Editing an antibody against a DUF7668 domain

The target was a DUF7668 domain-containing protein from Pseudomonas xanthosomatis, possibly just one domain of it, with this sequence: MTIPNKTIDEIRELIAALSTWDFSTIAQKNWQGRTVTADLERVMLEYGGTFTPPPNNFFDYAECYDLEGGAGCLIEVPLWTIEAGKSDLVITIDFDNTSKSVCINDLRVP

The binder was an antibody Fv, which began as: VH: QVQLVETGGGLVQPGGSLRLSCEASEITINKFPATWVRQAPGKGLEWVSLILSLGTSYLSDSLKGRFTVSRDNSKNTMNLEMNSLRAGDTAVYYCARLVYDGGRITWVWGQGTTVTVSS VL: AIQLTQSPSSLSASVGDRVTITCQATHDIDKKLNWYQQKPGKAPKLLIYDASKLQTGVPSRFSGSGFGTTFTFTISSLQPEDIATYFCHQRYDFPMIFGPGTKVEIK

Co-folded model of the target and the binder:
Amino acid sequence: MTIPNKTIDEIRELIAALSTWDFSTIAQKNWQGRTVTADLERVMLEYGGTFTPPPNNFFDYAECYDLEGGAGCLIEVPLWTIEAGKSDLVITIDFDNTSKSVCINDLRVP
Amino acid sequence: QVQLVETGGGLVQPGGSLRLSCEASEITINKFPATWVRQAPGKGLEWVSLILSLGTSYLSDSLKGRFTVSRDNSKNTMNLEMNSLRAGDTAVYYCARLVYDGGRITWVWGQGTTVTVSS
Amino acid sequence: AIQLTQSPSSLSASVGDRVTITCQATHDIDKKLNWYQQKPGKAPKLLIYDASKLQTGVPSRFSGSGFGTTFTFTISSLQPEDIATYFCHQRYDFPMIFGPGTKVEIK
């Protein structure tokens, strides 16, 4: 499905918050979804690296997996670091097409 | 450059209590993870605790129930409350924190504060 | 949990000698291993991060290598000021785990 530009902008802000260690904003926006913010923080600590905000074209590297009936999709997006540029640490985001909302589904090295 | 200073060490009898504090020179690092690590005389480094950006904390299994870790954002400090102290708790206690410095996140250590548990 | 071992536990060498210390991990920790120097009465000082990267201000005689489970720390030409205990430290999984240390002395 086509992801709205407003949703891409929200995903950019979500990834930027993670990449600058702004877990207060993650919690305030309820972007964690069903995940626990402490677990997300531990994943980033264990991964290491020097995270940066995503580049302007970050969504060109996204992979979207449509859900049944146009209900939404799972969106996989890499994080960026100074050391590697595009890293192998991937955030998975739930997009709900009814509410147009996003939240974090998972954060891992696939 | 961010600097960390530990305070609150001293001589205490077995069964006593102490409160250690770690103060950071810049307020913005209070949202980053911080840890306590201790070193007994002539021994290696032993992890004590971790506190995350939003206050979730973890302690070494052997210290649960005797030690707690907390933040005080108004004072820009991380604290270690130590109760029911034993001779085996005698050590230099260091704090360490992730800090954002020049576009990278690195660990910075304090100079340590000494705790001596002796009758 | 991940455990670290170091060998040797202590060594004695002459000024100018090449010194090599090995750190072994029980699990694959990628390159997420640091090396620290600790002199008596001082806090640990980071020398090498991510297995092989030299921390700013650290002399070039210090180096590191390794990946996975086996890591090596080298002092190419031992100096009198290098008398210290050297620790490996993994940051792959919490809690922060340190190796038991290698004490380096001058003959």

The site combined two helical stretches, one around Thr20 and Phe23 and one from Thr37 to Tyr47, with loops carrying Trp21, Thr50 and Glu83. Binder residues are prefixed H: or L: for the heavy or light chain and numbered sequentially along each, rather than by an antibody scheme. Residues without a prefix are the target's. Every structure and every effect on binding here was computed, and none was measured.

In the starting model, H:Phe32, H:Pro33, H:Leu98 and H:Ile105 gathered around Trp21. H:Ser53 hydrogen-bonded to Glu41, while L:Phe94 lay across Arg42, Leu45 and Glu46. This design served as the running best until a mutant beat it.

The first mutant combined H:Lys31→Arg, H:Thr56→Ser and L:Asp93→Trp. For this variant, we'd expect binding far weaker than the running best's. H:Lys31 had grazed Trp21, H:Thr56 had rested on Ala38, and L:Asp93 had sat near the like-charged Glu46. Removing that acid looked reasonable, but the mutant could not be placed reliably on the target. The bulky tryptophan may have been hard to accommodate, though no edit could be singled out.

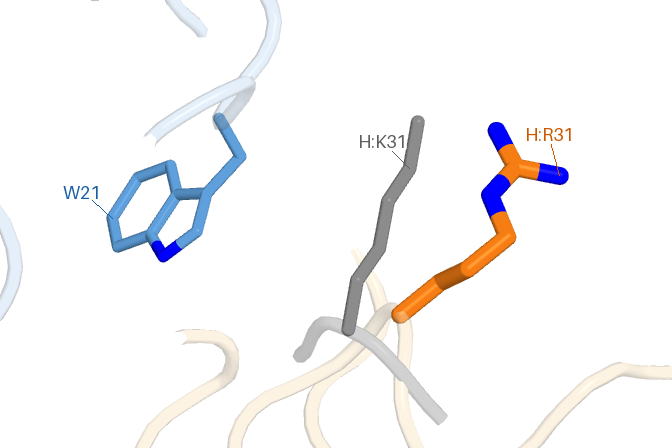
H:Lys31→Arg beside Trp21, with the mutant laid onto the earlier pose, the old side chain gray, the new one orange and target residues blue. In every panel, a dashed line is a polar contact in that particular model; some don't hold up in repeat predictions, and the text doesn't count them.

With H:Ser53→Glu and H:Tyr58→Asp, engagement with the target likely faded sharply. The serine had hydrogen-bonded to Glu41 through both backbone and side chain, and the tyrosine had leaned on Arg42. No dependable complex emerged. Plausibly, glutamate put a longer, negatively charged group where a small hydroxyl had partnered an acid.

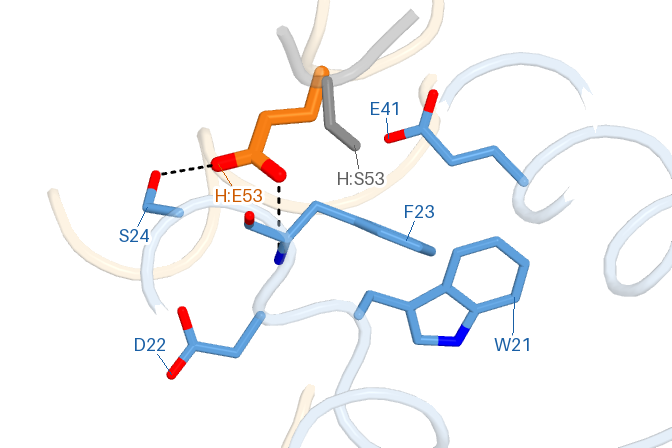
H:Ser53→Glu with Trp21, Phe23 and Glu41.

The complex bearing H:Ser53→Lys, L:Lys32→Arg and L:Arg91→Met was likely looser than with the running best. Lysine might seem a natural partner for Glu41, but the antibody settled in a different orientation, with H:Lys53 only brushing Gly48. L:Arg32 bonded to Thr52 instead of the Glu46 backbone, and position L:91 moved from the fringe of Leu45 through Gly49 to that of Ile82 and Gly85. Complementary charge did not preserve the original arrangement.

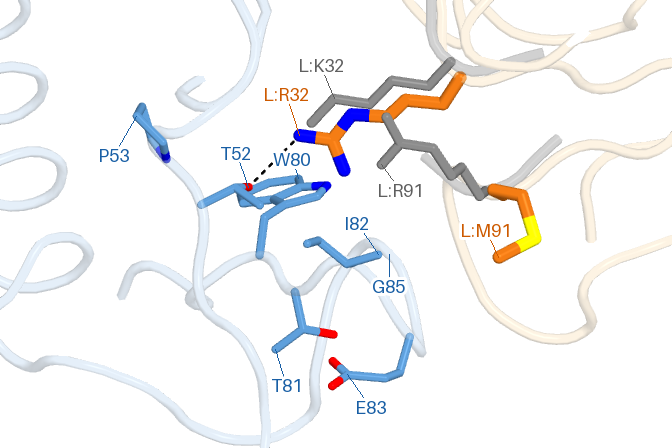
L:Lys32→Arg and L:Arg91→Met near Thr52, Ile82 and Gly85, with the old binder laid onto the new pose.

Predicted affinity after H:Tyr58→Leu and H:Gly103→Asn stood far below that of the running best. The tyrosine had lain against Arg42, while the glycine had only skimmed Thr50 and Ile82. The mutant's position was too uncertain to read contacts from. Glycine permits backbone shapes that other residues resist, so a change in the heavy chain's third binding loop, CDR-H3, was one possible cause.

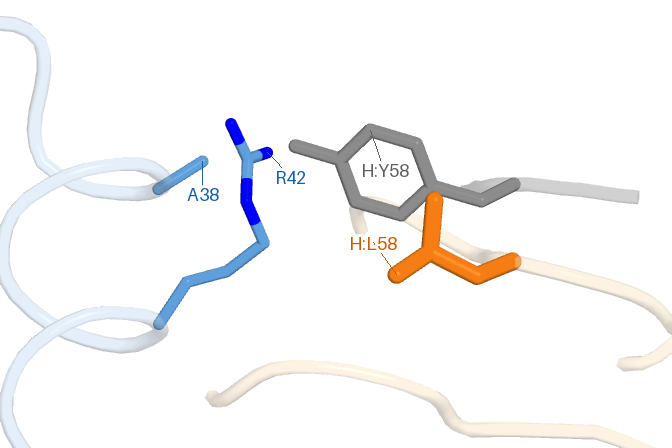
H:Tyr58→Leu with Ala38 and Arg42.

When H:Pro33→Tyr and H:Ser53→Lys were introduced into the running best, modelled binding was greatly weakened. The proline had nestled among Trp21, Glu41 and Leu45, and the serine had held Glu41. No convincing docked structure remained. Both replacements were much larger, which suggested crowding in the middle of the interface.

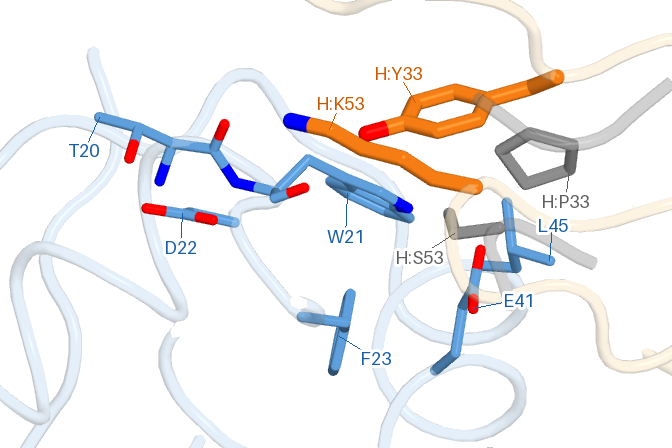
H:Pro33→Tyr and H:Ser53→Lys around Trp21, Glu41 and Leu45, with the mutant laid onto the earlier pose.

Per the model, binding after H:Pro33→Gly, H:Gly103→Arg and H:Ile105→Met moved steeply downward from the running best. H:Pro33 and H:Ile105 had both touched Trp21, with H:Gly103 at the margin near Thr50. Again the complex was unresolved. Since mutants with a larger and a smaller residue at H:33 had both suffered, proline's compact, rigid ring may have mattered, although other edits accompanied each change.

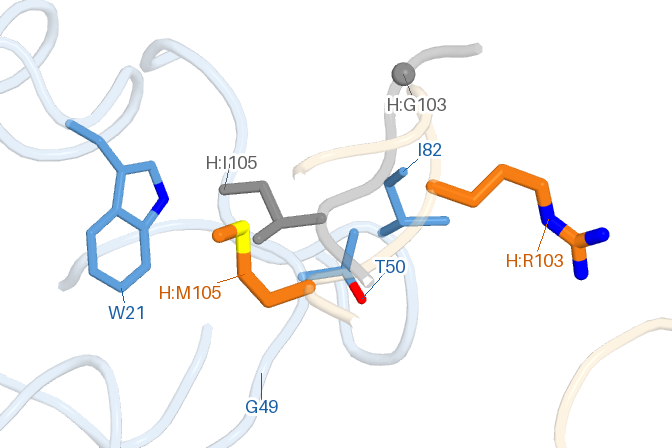
H:Ile105→Met and H:Gly103→Arg with Trp21, Thr50 and Ile82.

For the H:Leu52→Phe and H:Thr56→Asp mutant, we'd expect stronger binding than the running best's. Phenylalanine kept the leucine's contacts with Ala38 and Glu41 and extended them to Arg42, while aspartate stayed against Ala38. Elsewhere, H:Lys31 gained a hydrogen bond to the Thr20 backbone and H:Leu54 reached Thr37, though H:Tyr58 left Arg42 and H:Arg104 left Thr50. A broad aromatic face can cover the nonpolar stems of charged side chains, which may explain the gain, but the edits were not separated. Both were carried forward as the new running best.

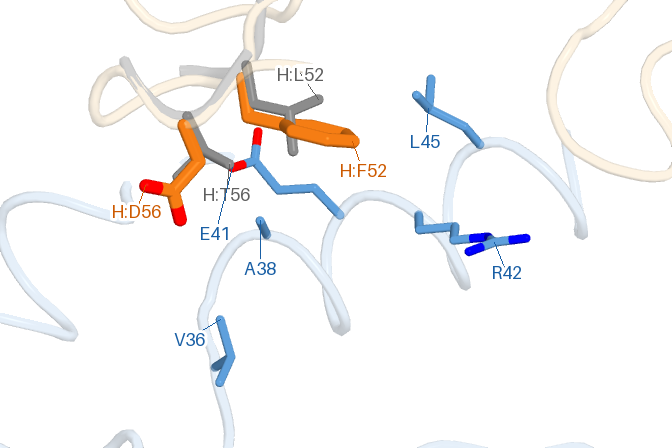
H:Leu52→Phe and H:Thr56→Asp against Ala38, Glu41 and Arg42.

With H:Ser53→Asp, H:Leu54→Gly and H:Ile105→Val, engagement likely fell away steeply. In the running best, the serine met Phe23 and Glu41, the leucine covered Phe23 and Thr37, and the isoleucine lay on Thr50 with a backbone hydrogen bond to it. The mutant found no trustworthy placement. It had stripped away hydrophobic surface and introduced an acid where Glu41 had bound, and either could have been costly.

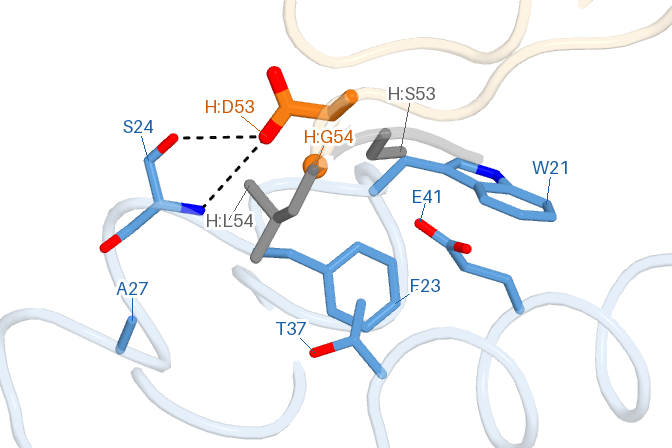
H:Ser53→Asp and H:Leu54→Gly with Phe23, Thr37 and Glu41.

The complex carrying H:Tyr100→His and L:Arg91→Thr was likely much looser than with the running best. The tyrosine had rested on Thr50, and the arginine by now hydrogen-bonded to the backbone of Leu45, Glu46 and Tyr47. Backbone carbonyls exposed at a helix end suit a long, positive donor, and threonine probably could not reach them. That remained an inference, because the mutant gave no reliable structure of the complex.

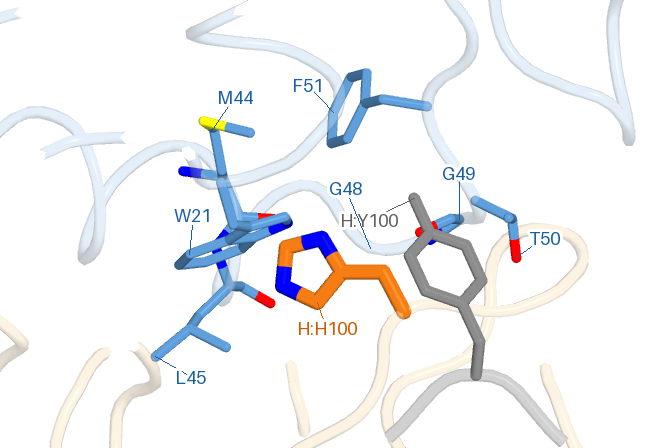
H:Tyr100→His near Leu45 and Thr50, with the mutant laid onto the earlier pose.

Computed affinity after L:Lys32→Asp and L:Asp93→Asn fell well short of the running best's. The lysine had touched Glu46 and bonded to its backbone. The aspartate, though still near Glu46, had formed a salt bridge with Arg42. How the mutant would sit was unclear, but reversing the charge at L:32 presumably replaced a donor with a group that Glu46 would repel.

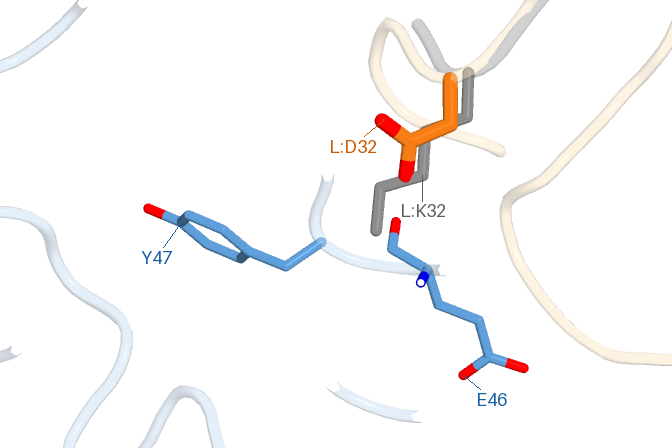
L:Lys32→Asp with Glu46 and Tyr47.

When H:Lys31→Asn and L:Asp93→Lys went into the running best, predicted binding improved. H:Asn31 only grazed Trp21 and Ser24, but its neighbor H:Asn30 took over the hydrogen bond to the Thr20 backbone. L:Lys93 gave up the Arg42 salt bridge and made only slight contact with Glu46, yet the like-charge pairing was gone. The backbone of L:Phe94 also gained a bond to Glu46, while H:Leu54 lost Thr37. Relieving repulsion may have outweighed the lost bridge, although either edit could have contributed. This pair joined the running best.

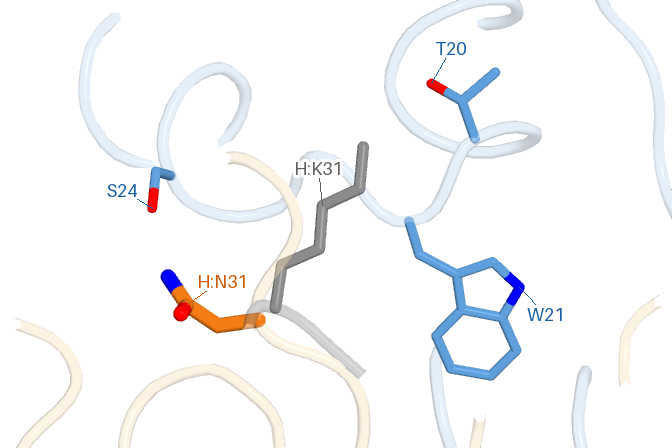
H:Lys31→Asn with Thr20, Trp21 and Ser24.

Per the model, H:Ser53→Ala with L:Arg91→His sent binding far below the running best. The serine had bonded to Glu41, and the arginine to the backbone of Glu46 and Tyr47. No credible binding arrangement survived. Alanine is small but lacks the hydroxyl, and histidine lacks arginine's reach, so the mutant may have lost a polar anchor on each chain.

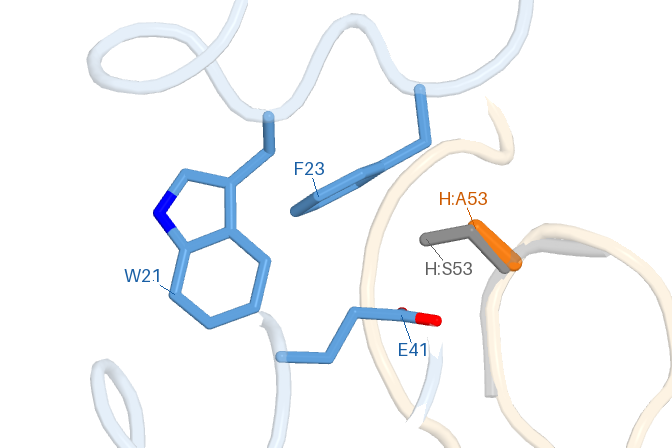
H:Ser53→Ala with Trp21, Phe23 and Glu41.

For the H:Leu98→Tyr and H:Ile105→Trp mutant, we'd expect binding on par with the running best's. Tyrosine kept Trp21 and added Leu45. Tryptophan retained the backbone bond to Thr50 and pressed against both Trp21 and Thr50, and L:Lys32 picked up Tyr47. However, H:Asn30 lost its bond to Thr20, and H:Arg104 lost a salt bridge with Glu83. The extra packing seemingly just offset these polar losses, and neither edit was kept.

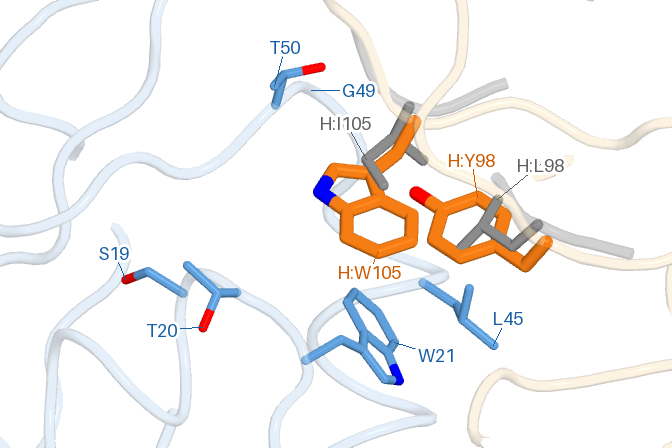
H:Ile105→Trp and H:Leu98→Tyr around Trp21, Leu45 and Thr50.

With H:Phe52→Tyr, H:Arg104→His and L:Tyr92→Asn, engagement likely dropped a long way. H:Tyr52 met the same residues as phenylalanine, and L:92 remained at the edge of Glu46. The clearest change was at H:104, where histidine, shorter and mostly uncharged, lost the Glu83 salt bridge. The backbone bond to Thr50 also shifted from H:Ile105 to H:Gly103, and L:Met96 came off Leu45 and Glu46. The bridge probably contributed, but the previous mutant had lost it without a net penalty, so it was unlikely to be the whole explanation.

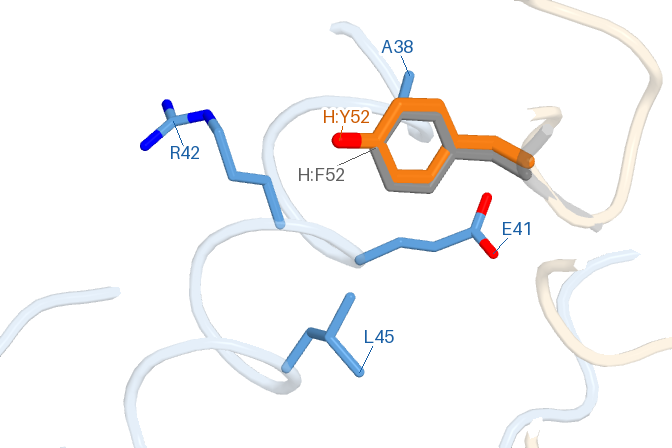
H:Phe52→Tyr with Ala38, Glu41, Arg42 and Leu45.

The complex bearing H:Tyr58→Leu, L:Asp30→Glu and L:Phe94→Leu was likely tighter than with the running best. H:Tyr58 had been back against Arg42, whereas its replacement made no lasting contact, and neither residue at L:30 did. L:Leu94 kept Arg42 and the backbone bond to Glu46, but it no longer lay against Leu45 or Glu46, and nor did L:Met96. These contacts did not explain the gain. Still, H:Tyr58→Leu had earlier appeared in a much poorer mutant, so its effect evidently could not be judged apart from its companions and background. All three edits entered the running best.

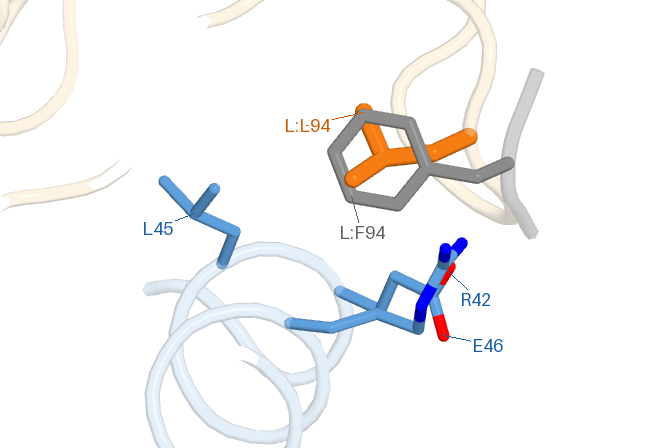
L:Phe94→Leu with Arg42, Leu45 and Glu46.

Predicted affinity after H:Gly103→Met and L:Lys32→Ile stood below that of the running best. Methionine, like glycine, only skirted Thr50 and Ile82. Isoleucine could not donate the lysine's hydrogen bond to the Glu46 backbone, and L:Arg91 traded its bonds to Glu46 and Tyr47 for one to Leu45. L:Lys93 moved against Glu46, while H:Ile105 lost its packing with Thr50. Weakened hydrogen bonding at the helix end was a plausible cause.

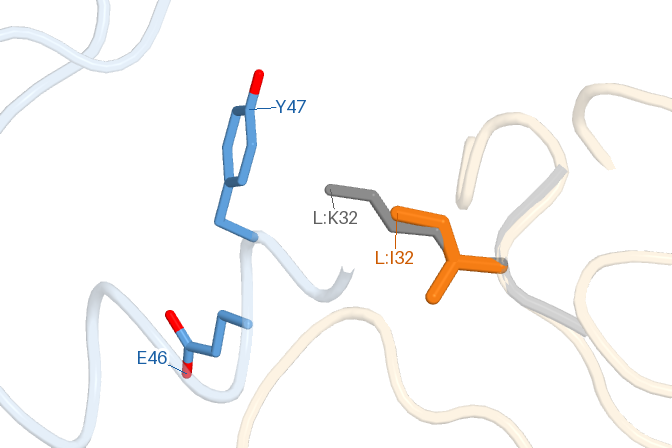
L:Lys32→Ile with Glu46 and Tyr47.

The best design overall carried H:Lys31→Asn, H:Leu52→Phe, H:Thr56→Asp, H:Tyr58→Leu, L:Asp30→Glu, L:Asp93→Lys and L:Phe94→Leu. It had a confidently modelled interface and was predicted to bind far better than the start. Its sequence was: VH: QVQLVETGGGLVQPGGSLRLSCEASEITINNFPATWVRQAPGKGLEWVSLIFSLGDSLLSDSLKGRFTVSRDNSKNTMNLEMNSLRAGDTAVYYCARLVYDGGRITWVWGQGTTVTVSS VL: AIQLTQSPSSLSASVGDRVTITCQATHDIEKKLNWYQQKPGKAPKLLIYDASKLQTGVPSRFSGSGFGTTFTFTISSLQPEDIATYFCHQRYKLPMIFGPGTKVEIK

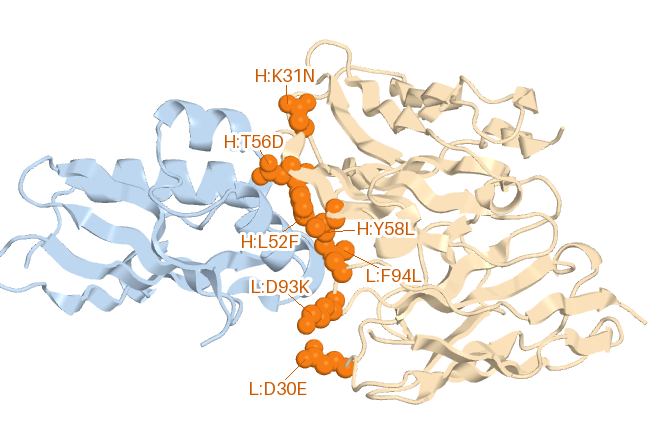
The whole final complex, with the target pale blue, the binder pale orange and the side chains that differ from the start as orange spheres.

So what did this target want? With the caution that edits always came in groups, the predictions favored nonpolar cover for Trp21 from H:Phe32, H:Pro33 and H:Leu98, and for Phe23 from H:Leu54. They favored a small hydroxyl at H:53 for Glu41, beside a phenylalanine at H:52 spanning Ala38, Glu41 and Arg42. At the helix end, they favored long, positive donors at L:32 and L:91 for the backbone of Glu46 and Tyr47, with lysine over aspartate at L:93 and leucine sufficient at L:94 against Arg42. Around the rim, H:Asn30 held Thr20, H:Ile105 held Thr50 and H:Arg104 paired with Glu83.

The predictions argued against replacing H:Ser53, H:Pro33 or H:Gly103, placing acids near Glu41 or Glu46, or shortening the basic side chains that reached the helix end and Glu83. Extra aromatic bulk around Trp21 brought no net predicted gain when polar contacts were lost along with it.